Biochemist: A tryptophan on a strand, with aliphatic and charged side chains around it, marks this site on pyridoxamine 5'-phosphate oxidase from Actinomycetota. The binder is a three-helix miniprotein of 63 residues.

Target sequence: MNAMRAPEAMTVLDRPVQHTDFSALAGHVHVLLVTYKRDGTPIPSPVWFARDGETLYVWTEINAFKAKRIRNDPRALLAPCDARGVPEGDPIAARGRVLTDEGDRQRAARVIRSQWGLGRRIFELVSRPLTDVHYLAFEPALAA

Starting binder: NEEDDEEARRMEAYLQILDLAEEEFPEKSSDELGMAANAAEMIHSKFGLNKEQIIEVLSKILN

Predicted structure:
């Protein structure tokens, strides 16, 4: 039960990687985000997300480590999952970036607020004086 | 290293708080409980909450 990143989350790496858009994530609240350490080690984490067309946004202060990993290696996998990170579908290849432009950050914030309602707004109000919010954006890495 | 250890500790705390939220607020949806557990974990990471304080924070978020 209390496994680091849940052993079930690691099983996402045994599934066939899809090179599609993010439509398979529709109806999910959590996505299992796989990012990579400098030595290539994959780190799966369940995270909240919001979508705007082909772009997927991830936010939270805990994502600071994910931001560091994405700056170093923009490759990512995204799979539908539950709140504990148990995979509910195959991973989709993606490319990520850390949002640094204020316009980009404000767009991400608007998309997130529009999809998450009151609960997310309460979370933002509580967490604001404690830490900055980090935004990541992901696009499908469609096969070349 | 120490960054990986901290990330792992916080994920473990999140999962423990999620377990607690499911026990204390069984009428709430999985999505609501996950959100509340994440927010409570952030507060816990800054202030070091005990179990009663975590339940109180969860209650304020969920109610």
């Amino acid at each position: 039960m209390n496994a680091m990143r849940a052993p079930e989350a690691m099983t996402v790496l045994d599934r066939p990687v899809q090179h599609t858009d993010f439509s398979a994530l529709a109806g999910h609240v959590h996505v299992l985000l796989v990012t990579y350490k400098r030595d290539g080690t994959p780190i799966p984490s369940p995270v909240w997300f919001a979508r705007d067309g082909e772009t997927l946004y991830v936010w939270t202060e805990i994502n600071a480590f994910k931001a560091k990993r994405i700056r170093n290696d923009p490759r990512a996998l995204l799979a539908p999952c539950d709140a504990r990170g148990v995979p509910e579908g195959d991973p989709i290849a993606a490319r990520g970036r850390v949002l640094t432009d204020e316009g980009d950050r404000q767009r991400a914030a608007r998309v997130i607020r529009s999809q998450w309602g009151l609960g997310r707004r309460i979370f933002e109000l509580v967490s604001r004086p404690l830490t900055d919010v980090h935004y990541l954006a992901f696009e499908p890495a469609l096969a070349a | 290293n120490e960054e990986d250890d901290e990330e792992a500790r916080r994920m473990e705390a999140y999962l423990q708080i999620l377990d607690l939220a499911e026990e204390e607020f069984p009428e709430k949806s999985s999505d609501e409980l996950g959100m509340a557990a994440n927010a409570a974990e952030m507060i816990h990471s800054k202030f070091g909450l005990n179990k009663e304080q975590i339940i109180e924070v969860l209650s304020k978020i969920l109610n």

Structural biologist: All the structures and binding effects here are predicted by computation, not measured at the bench. Each variant is compared with the template, meaning the best design so far. At the start, the binder's first helix runs past target Phe65 and Arg84, while its second lies against that tryptophan, Trp48.

Biochemist: Following E3Q+L18W+G34I, how does the binder compare with the template?

Structural biologist: It is predicted to bind far worse. In the template, binder Glu3 pairs with target Lys68, binder Leu18 rests on target Ala83 and Arg84, and binder Gly34 grazes target Trp48. The variant removes a charge and adds bulk twice, but it cannot be placed reliably, so no single replacement takes the blame.

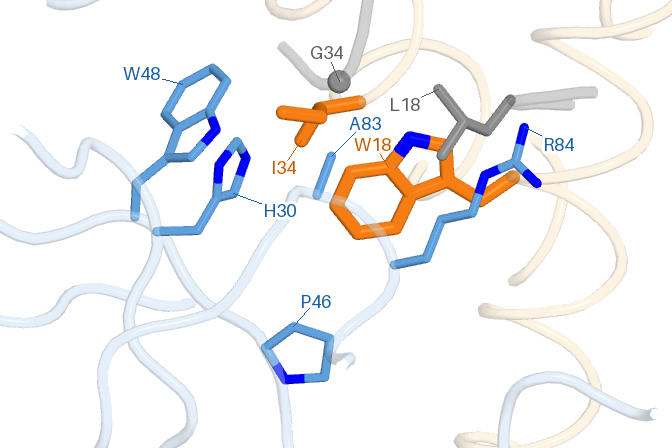
L18W and G34I near target Trp48, Ala83 and Arg84, with old side chains gray, new ones orange and target residues blue. In every panel, a dashed line is a polar contact in that particular model; only those that persist from model to model count as bonds in the text.

Biochemist: What is the expected outcome of R10H?

Structural biologist: Probably unchanged binding. Binder Arg10, in the first helix, forms a salt bridge with target Glu61, whereas histidine finds no lasting contact. That suggests the bridge adds little. The template stays.

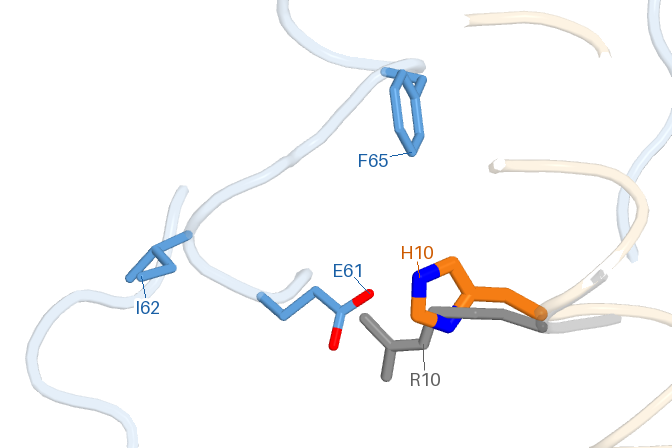
R10H beside target Glu61, Ile62 and Phe65.

Biochemist: Does R10M favour binding or disfavour it?

Structural biologist: Neither, the prediction suggests. Methionine also gives up the bridge and only brushes target Phe65, while binder Lys46 gains a hydrogen bond to the backbone of target Pro129. Position 10 looks tolerant, though the template keeps its arginine.

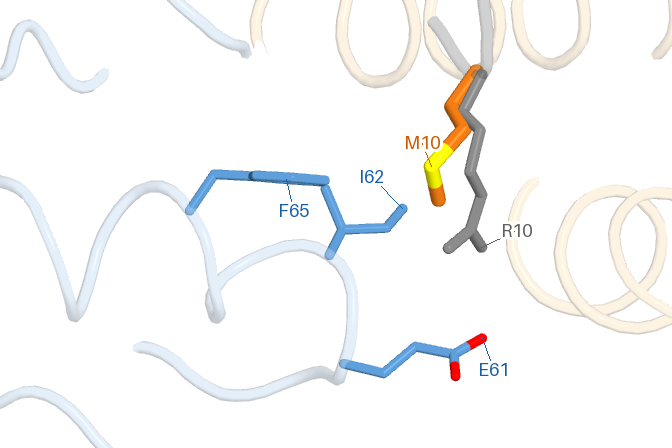
R10M beside target Glu61, Ile62 and Phe65.

Biochemist: In the model, does E6R+L18G+M35Q tighten or loosen the complex?

Structural biologist: It loosens the modelled complex greatly, leaving no dependable arrangement. Binder Glu6, Leu18 and Met35 normally lie against target Phe65, Arg84 and Trp48, respectively. Reversing a charge, deleting a side chain and putting a polar amide against the tryptophan could each hurt, but their effects are not separated.

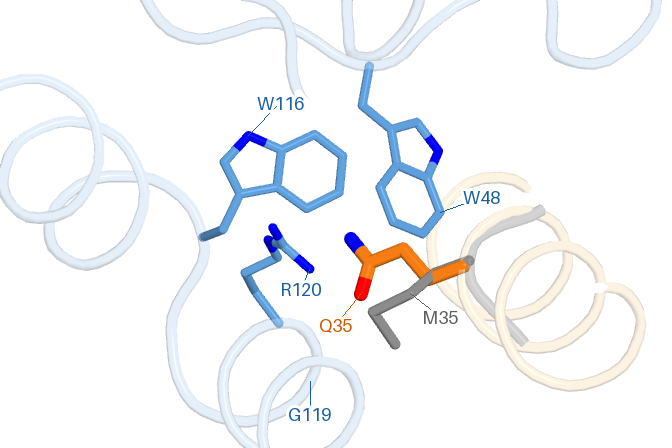
M35Q, laid onto the template's pose, near target Trp48 and Trp116.

Biochemist: Does E7G leave binding unchanged?

Structural biologist: No, predicted binding goes down, and the binder's placement becomes uncertain. Binder Glu7 lies against target Phe65 and forms salt bridges with target Lys66 and Arg69. Glycine offers this positive patch neither charge nor packing, and its flexibility may also weaken the first helix.

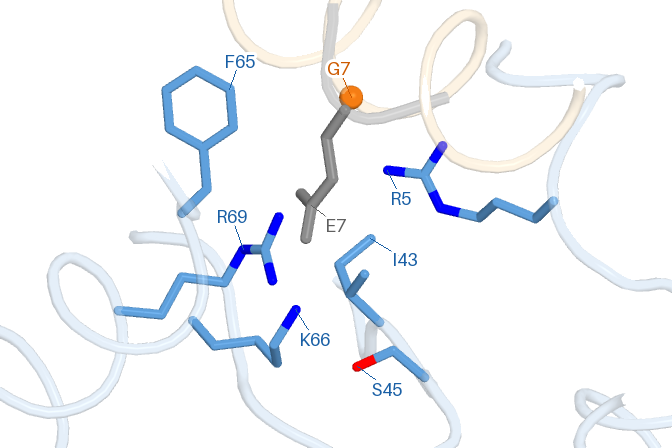
E7G facing target Phe65, Lys66 and Arg69.

Biochemist: With E7S+R10M+E22P, how does binding compare with the template's?

Structural biologist: It is computed to be much worse, with no trustworthy docking. Binder Glu7 and Arg10 lose their charges, as does Glu22, the partner of target Arg84. Proline may also distort the first helix. Since R10M alone is tolerated, suspicion falls on the other two replacements.

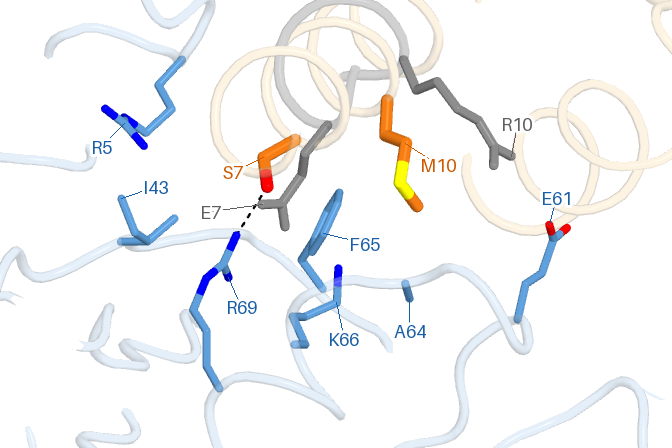
E7S and R10M near target Glu61, Phe65, Lys66 and Arg69.

Biochemist: What should we expect from N38Q+H44F+F47Y?

Structural biologist: Improved binding is predicted, and this variant becomes the template. All three sit in the second helix. Binder Gln38, a methylene longer than asparagine, keeps the packing on target Trp48 and adds a hydrogen bond to it. Binder Tyr47 reaches target Leu130, where phenylalanine had no steady partner. Position 44 has none before or after.

Elsewhere, binder Glu32, Ala39 and Met42 settle against target Leu118, Ile122 and Trp59, respectively, while binder Asp4 loses its packing on target Lys37. The helix seems better seated, but the credit belongs to the set.

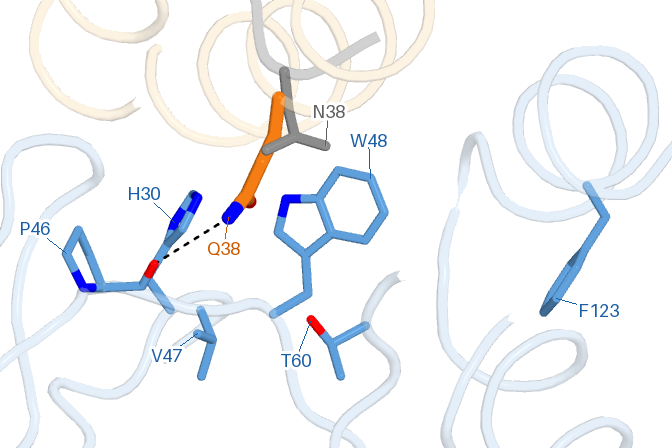
N38Q among target His30, Pro46, Trp48 and Thr60.

Biochemist: Is L15E+E22Q+G34M favourable or unfavourable?

Structural biologist: Strongly unfavourable in the prediction, which yields no reliable complex. In the template, binder Leu15 leans on target Arg84 and binder Glu22 pairs with its charge. The variant alters both, and puts a long side chain at binder Gly34, close to target His30, Trp48 and Ala83. Crowding there is plausible but not isolated.

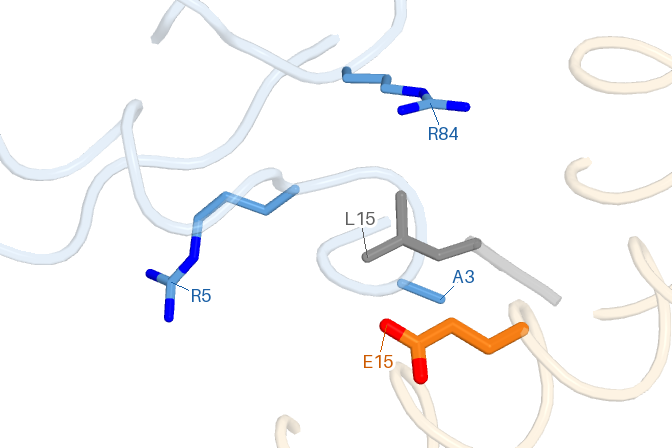
L15E near target Ala3, Arg5 and Arg84.

Biochemist: Does N63M tighten the complex or loosen it?

Structural biologist: Neither; the modelled complex holds about as well. The binder's terminal residue only skims target Arg121, whether it is polar or hydrophobic, so Asn63 stays.

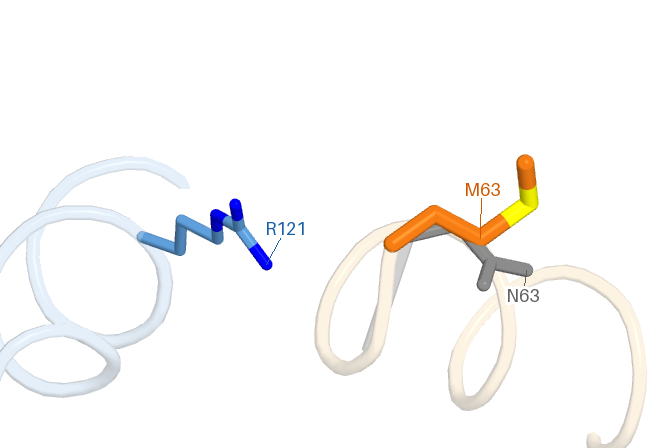
N63M beside target Arg121.

Biochemist: Is binding unchanged by M42R?

Structural biologist: No, it is predicted to fall. Binder Met42, in the second helix, packs against target Trp59. Arginine instead meets target Ser127 and forms a salt bridge with target Glu61. Despite some gains along the first helix, binder Glu32 leaves target Leu118, and binder Ile61 loses its backbone hydrogen bond to target Arg121. The new ion pair apparently does not repay those losses.

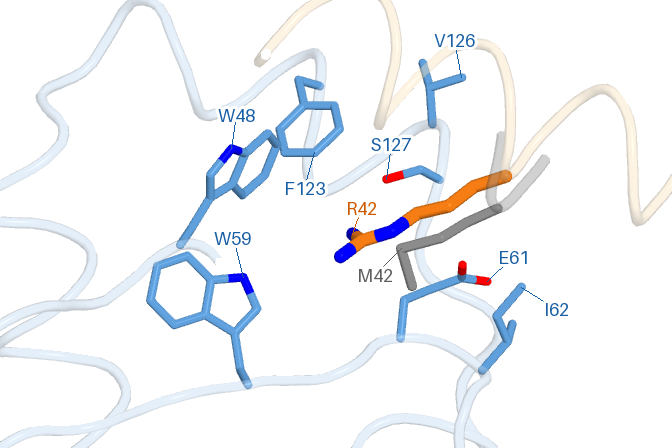
M42R among target Trp59, Glu61 and Ser127.

Biochemist: How does M42Y compare with the template?

Structural biologist: It is expected to bind worse. Tyrosine lies on target Glu61 and Val126 rather than Trp59. Binder Met11 gains target Ser45, but binder Ala39 loses target Ile122, and the backbone bond from binder Ile61 goes again. Both arginine and tyrosine are larger and more polar than methionine, which may unsettle the neighbouring packing.

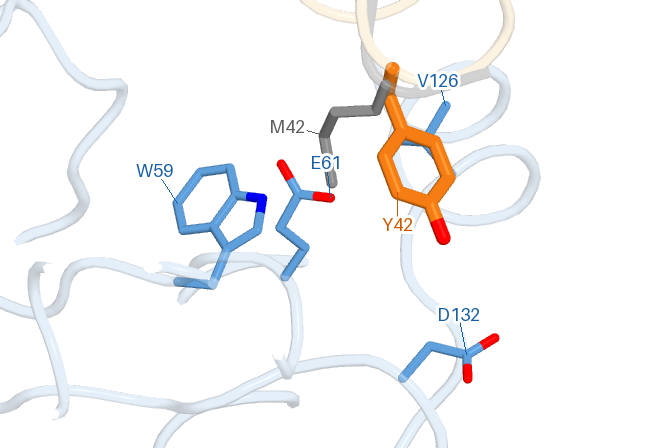
M42Y among target Trp59, Glu61 and Val126.

Biochemist: What is the likely outcome of L18W alone?

Structural biologist: Greatly diminished binding, by prediction. Tryptophan contacts target Ala83 and Arg84 just as binder Leu18 does, so the local partners do not explain the drop. Binder Glu41 now approaches target Glu61, suggesting that the bulky ring may shift the binder and bring like charges together. This replacement could be enough to account for the earlier E3Q+L18W+G34I result.

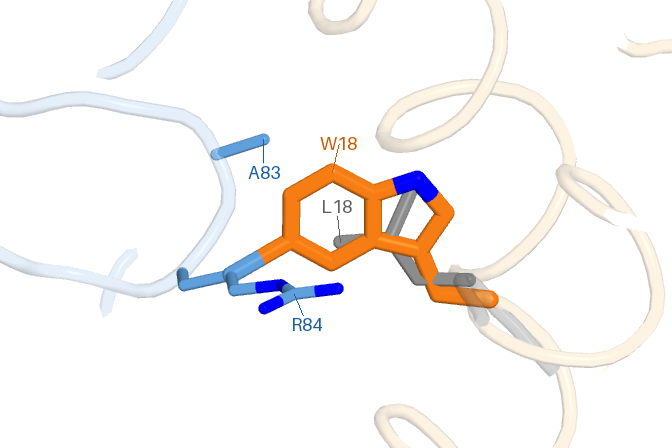
L18W against target Ala83 and Arg84.

Biochemist: Does L62M help binding or hinder it?

Structural biologist: Neither, as modelled. Binder Leu62, in the third helix, lightly touches target Leu118 and Arg121, and methionine grazes only the former. Binder Met11 picks up target Ser45 without evident benefit, and the template is retained.

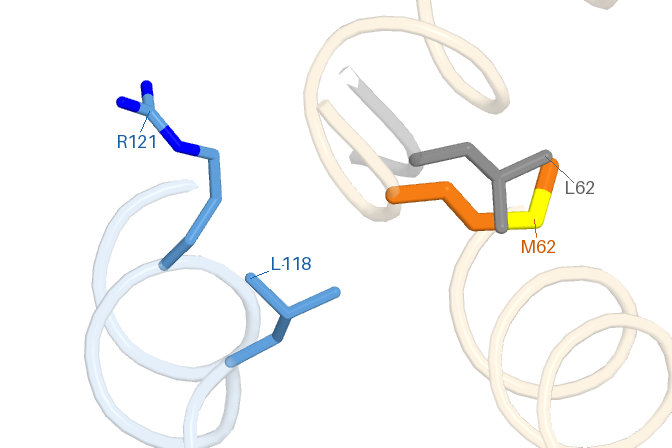
L62M near target Leu118 and Arg121.

Biochemist: Is the complex tighter or looser with E7F+M11E+M35W?

Structural biologist: Far looser in the model, with no credible binding position. In this template, binder Glu7 pairs with target Arg5 and Arg69, and binder Met11 rests on target Arg5 and Pro46. Binder Met35 nestles among target Val29, Trp48, Trp116 and Ile122. Lost salt bridges, a charge at a packing position and an oversized ring could all contribute.

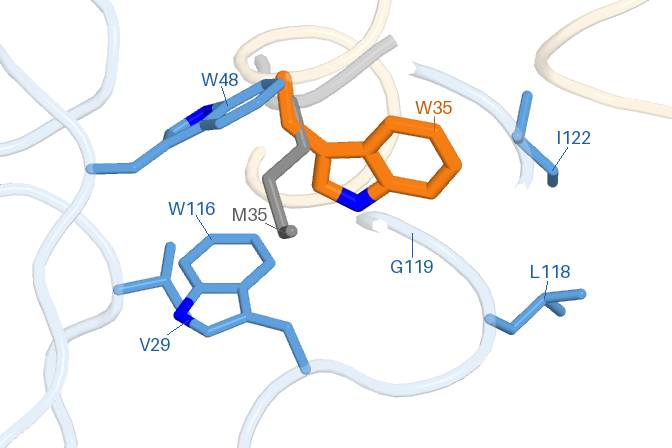
M35W among target Val29, Trp48, Trp116 and Ile122.

Biochemist: Does Q38M leave binding where it is?

Structural biologist: Yes, predicted binding is about the same. Binder position 38 trades its hydrogen bond and packing with target Trp48 for packing on target His30, Pro46 and Val47. Binder Ala8 and Glu12 also meet target Met4. New packing seems able to stand in for the hydrogen bond, though Gln38 remains in the template.

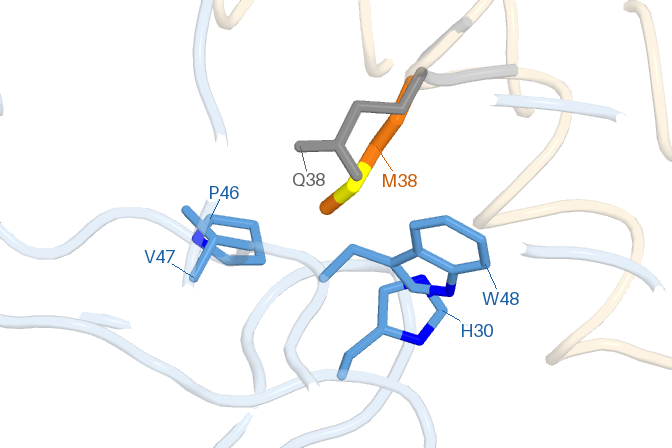
Q38M among target His30, Pro46, Val47 and Trp48.

Biochemist: After A8I, how does the binder compare?

Structural biologist: It is predicted to bind comparably. Isoleucine, on the first helix, lies against target Arg5, which binder Ala8 hardly reaches. Contacts also appear elsewhere, including binder Lys60 on target Leu125. Extra contacts need not mean stronger predicted binding, and the replacement is not kept.

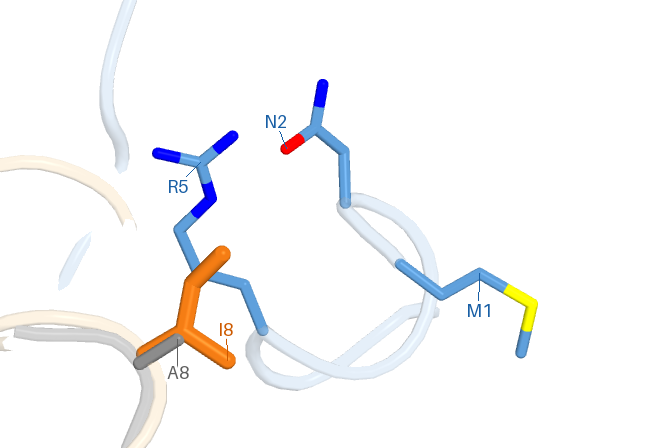
A8I near target Met1, Asn2 and Arg5.

Biochemist: What outcome is expected for L33A?

Structural biologist: Probably improved binding, according to the model, so this becomes the template. Neither leucine nor alanine at this second-helix position has a steady target contact. However, binder Tyr47 now packs against target Pro129 and hydrogen-bonds to its backbone. The smaller, helix-friendly alanine may act indirectly, by letting the binder's helices settle differently.

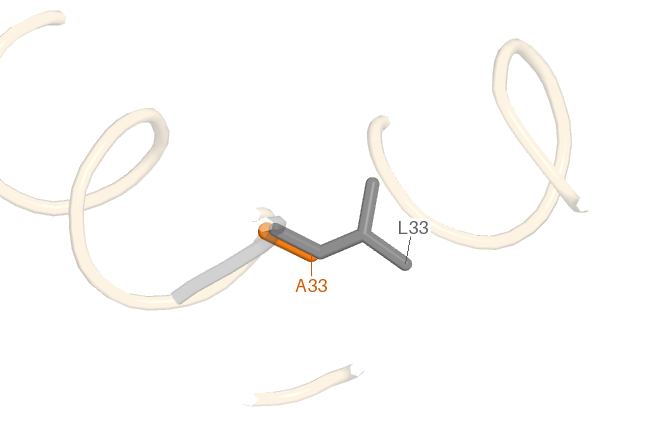
L33A, with no target residue close enough to be drawn.

Biochemist: Does G34P favour or disfavour binding?

Structural biologist: It disfavours it in the prediction. Proline gains packing on target Ala83, but binder Met35 loses target Val29, binder Met42 loses target Trp59, and binder Tyr47 loses its hydrogen bond to target Pro129. Proline lacks the backbone amide hydrogen a helix relies on, so distortion could explain losses spread along the second helix.

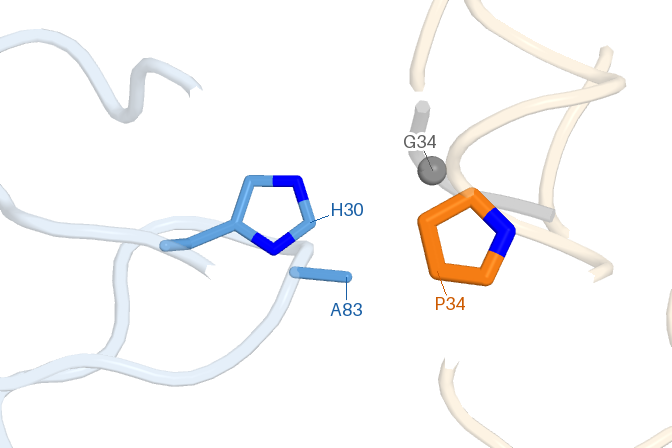
G34P near target His30 and Ala83.

Biochemist: In the model, does K51R tighten or loosen the complex?

Structural biologist: It tightens the modelled complex and is carried forward. Neither lysine nor arginine at this third-helix position contacts the target steadily, so the contacts do not explain the gain.

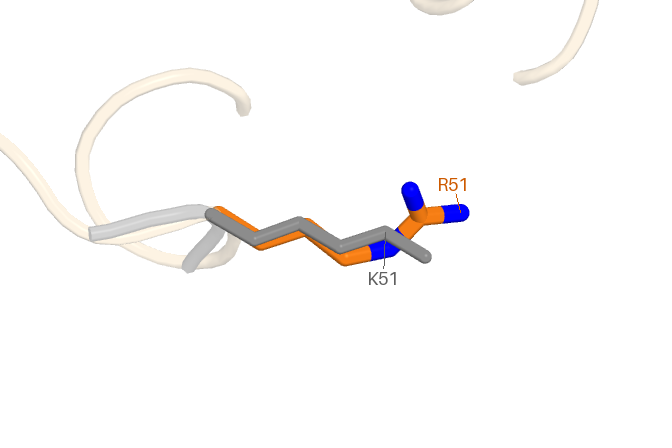
K51R, with no target residue near enough to be drawn.

Biochemist: Which design is best overall?

Structural biologist: The one carrying L33A+N38Q+H44F+F47Y+K51R. It is predicted to bind far better than the start, and its interface is modelled with confidence.

Final binder: NEEDDEEARRMEAYLQILDLAEEEFPEKSSDEAGMAAQAAEMIFSKYGLNREQIIEVLSKILN

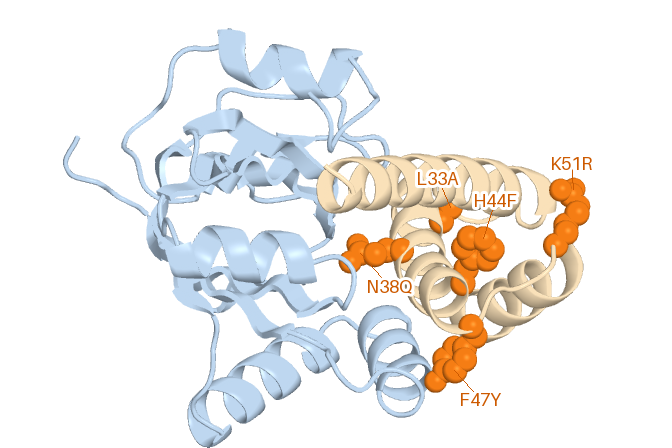
The whole final complex, with the target pale blue, the binder pale orange and side chains that differ from the start as orange spheres.

Biochemist: So what does this target want from a binder?

Structural biologist: Along the first helix, the predictions favour acidic side chains facing the target's basic ones. Binder Glu7, beside target Phe65 and Arg69, has the clearest support. Target Arg84 is surrounded by binder Leu15 and Leu18 for packing and binder Asp19 and Glu22 for charge, with leucine much preferred to tryptophan at 18.

Along the second helix, they favour flexible, moderately sized side chains. Binder Met35 covers target Val29, Trp48, Leu118 and Ile122. Glutamine or methionine suits position 38, and binder Met42 ends up against target Thr60, Glu61 and Leu130. Binder Tyr47 offers both packing and a hydrogen bond to target Pro129, although its own contribution is never isolated. Away from the interface, binder Ala33 and Arg51 each help, while binder positions 8, 10, 62 and 63 tolerate the replacements tried.

The predictions argue against glycine at binder position 7, tryptophan at 18, proline at 34, and arginine or tyrosine at 42. They favour keeping both helices seated over gaining one new contact at its neighbours' expense.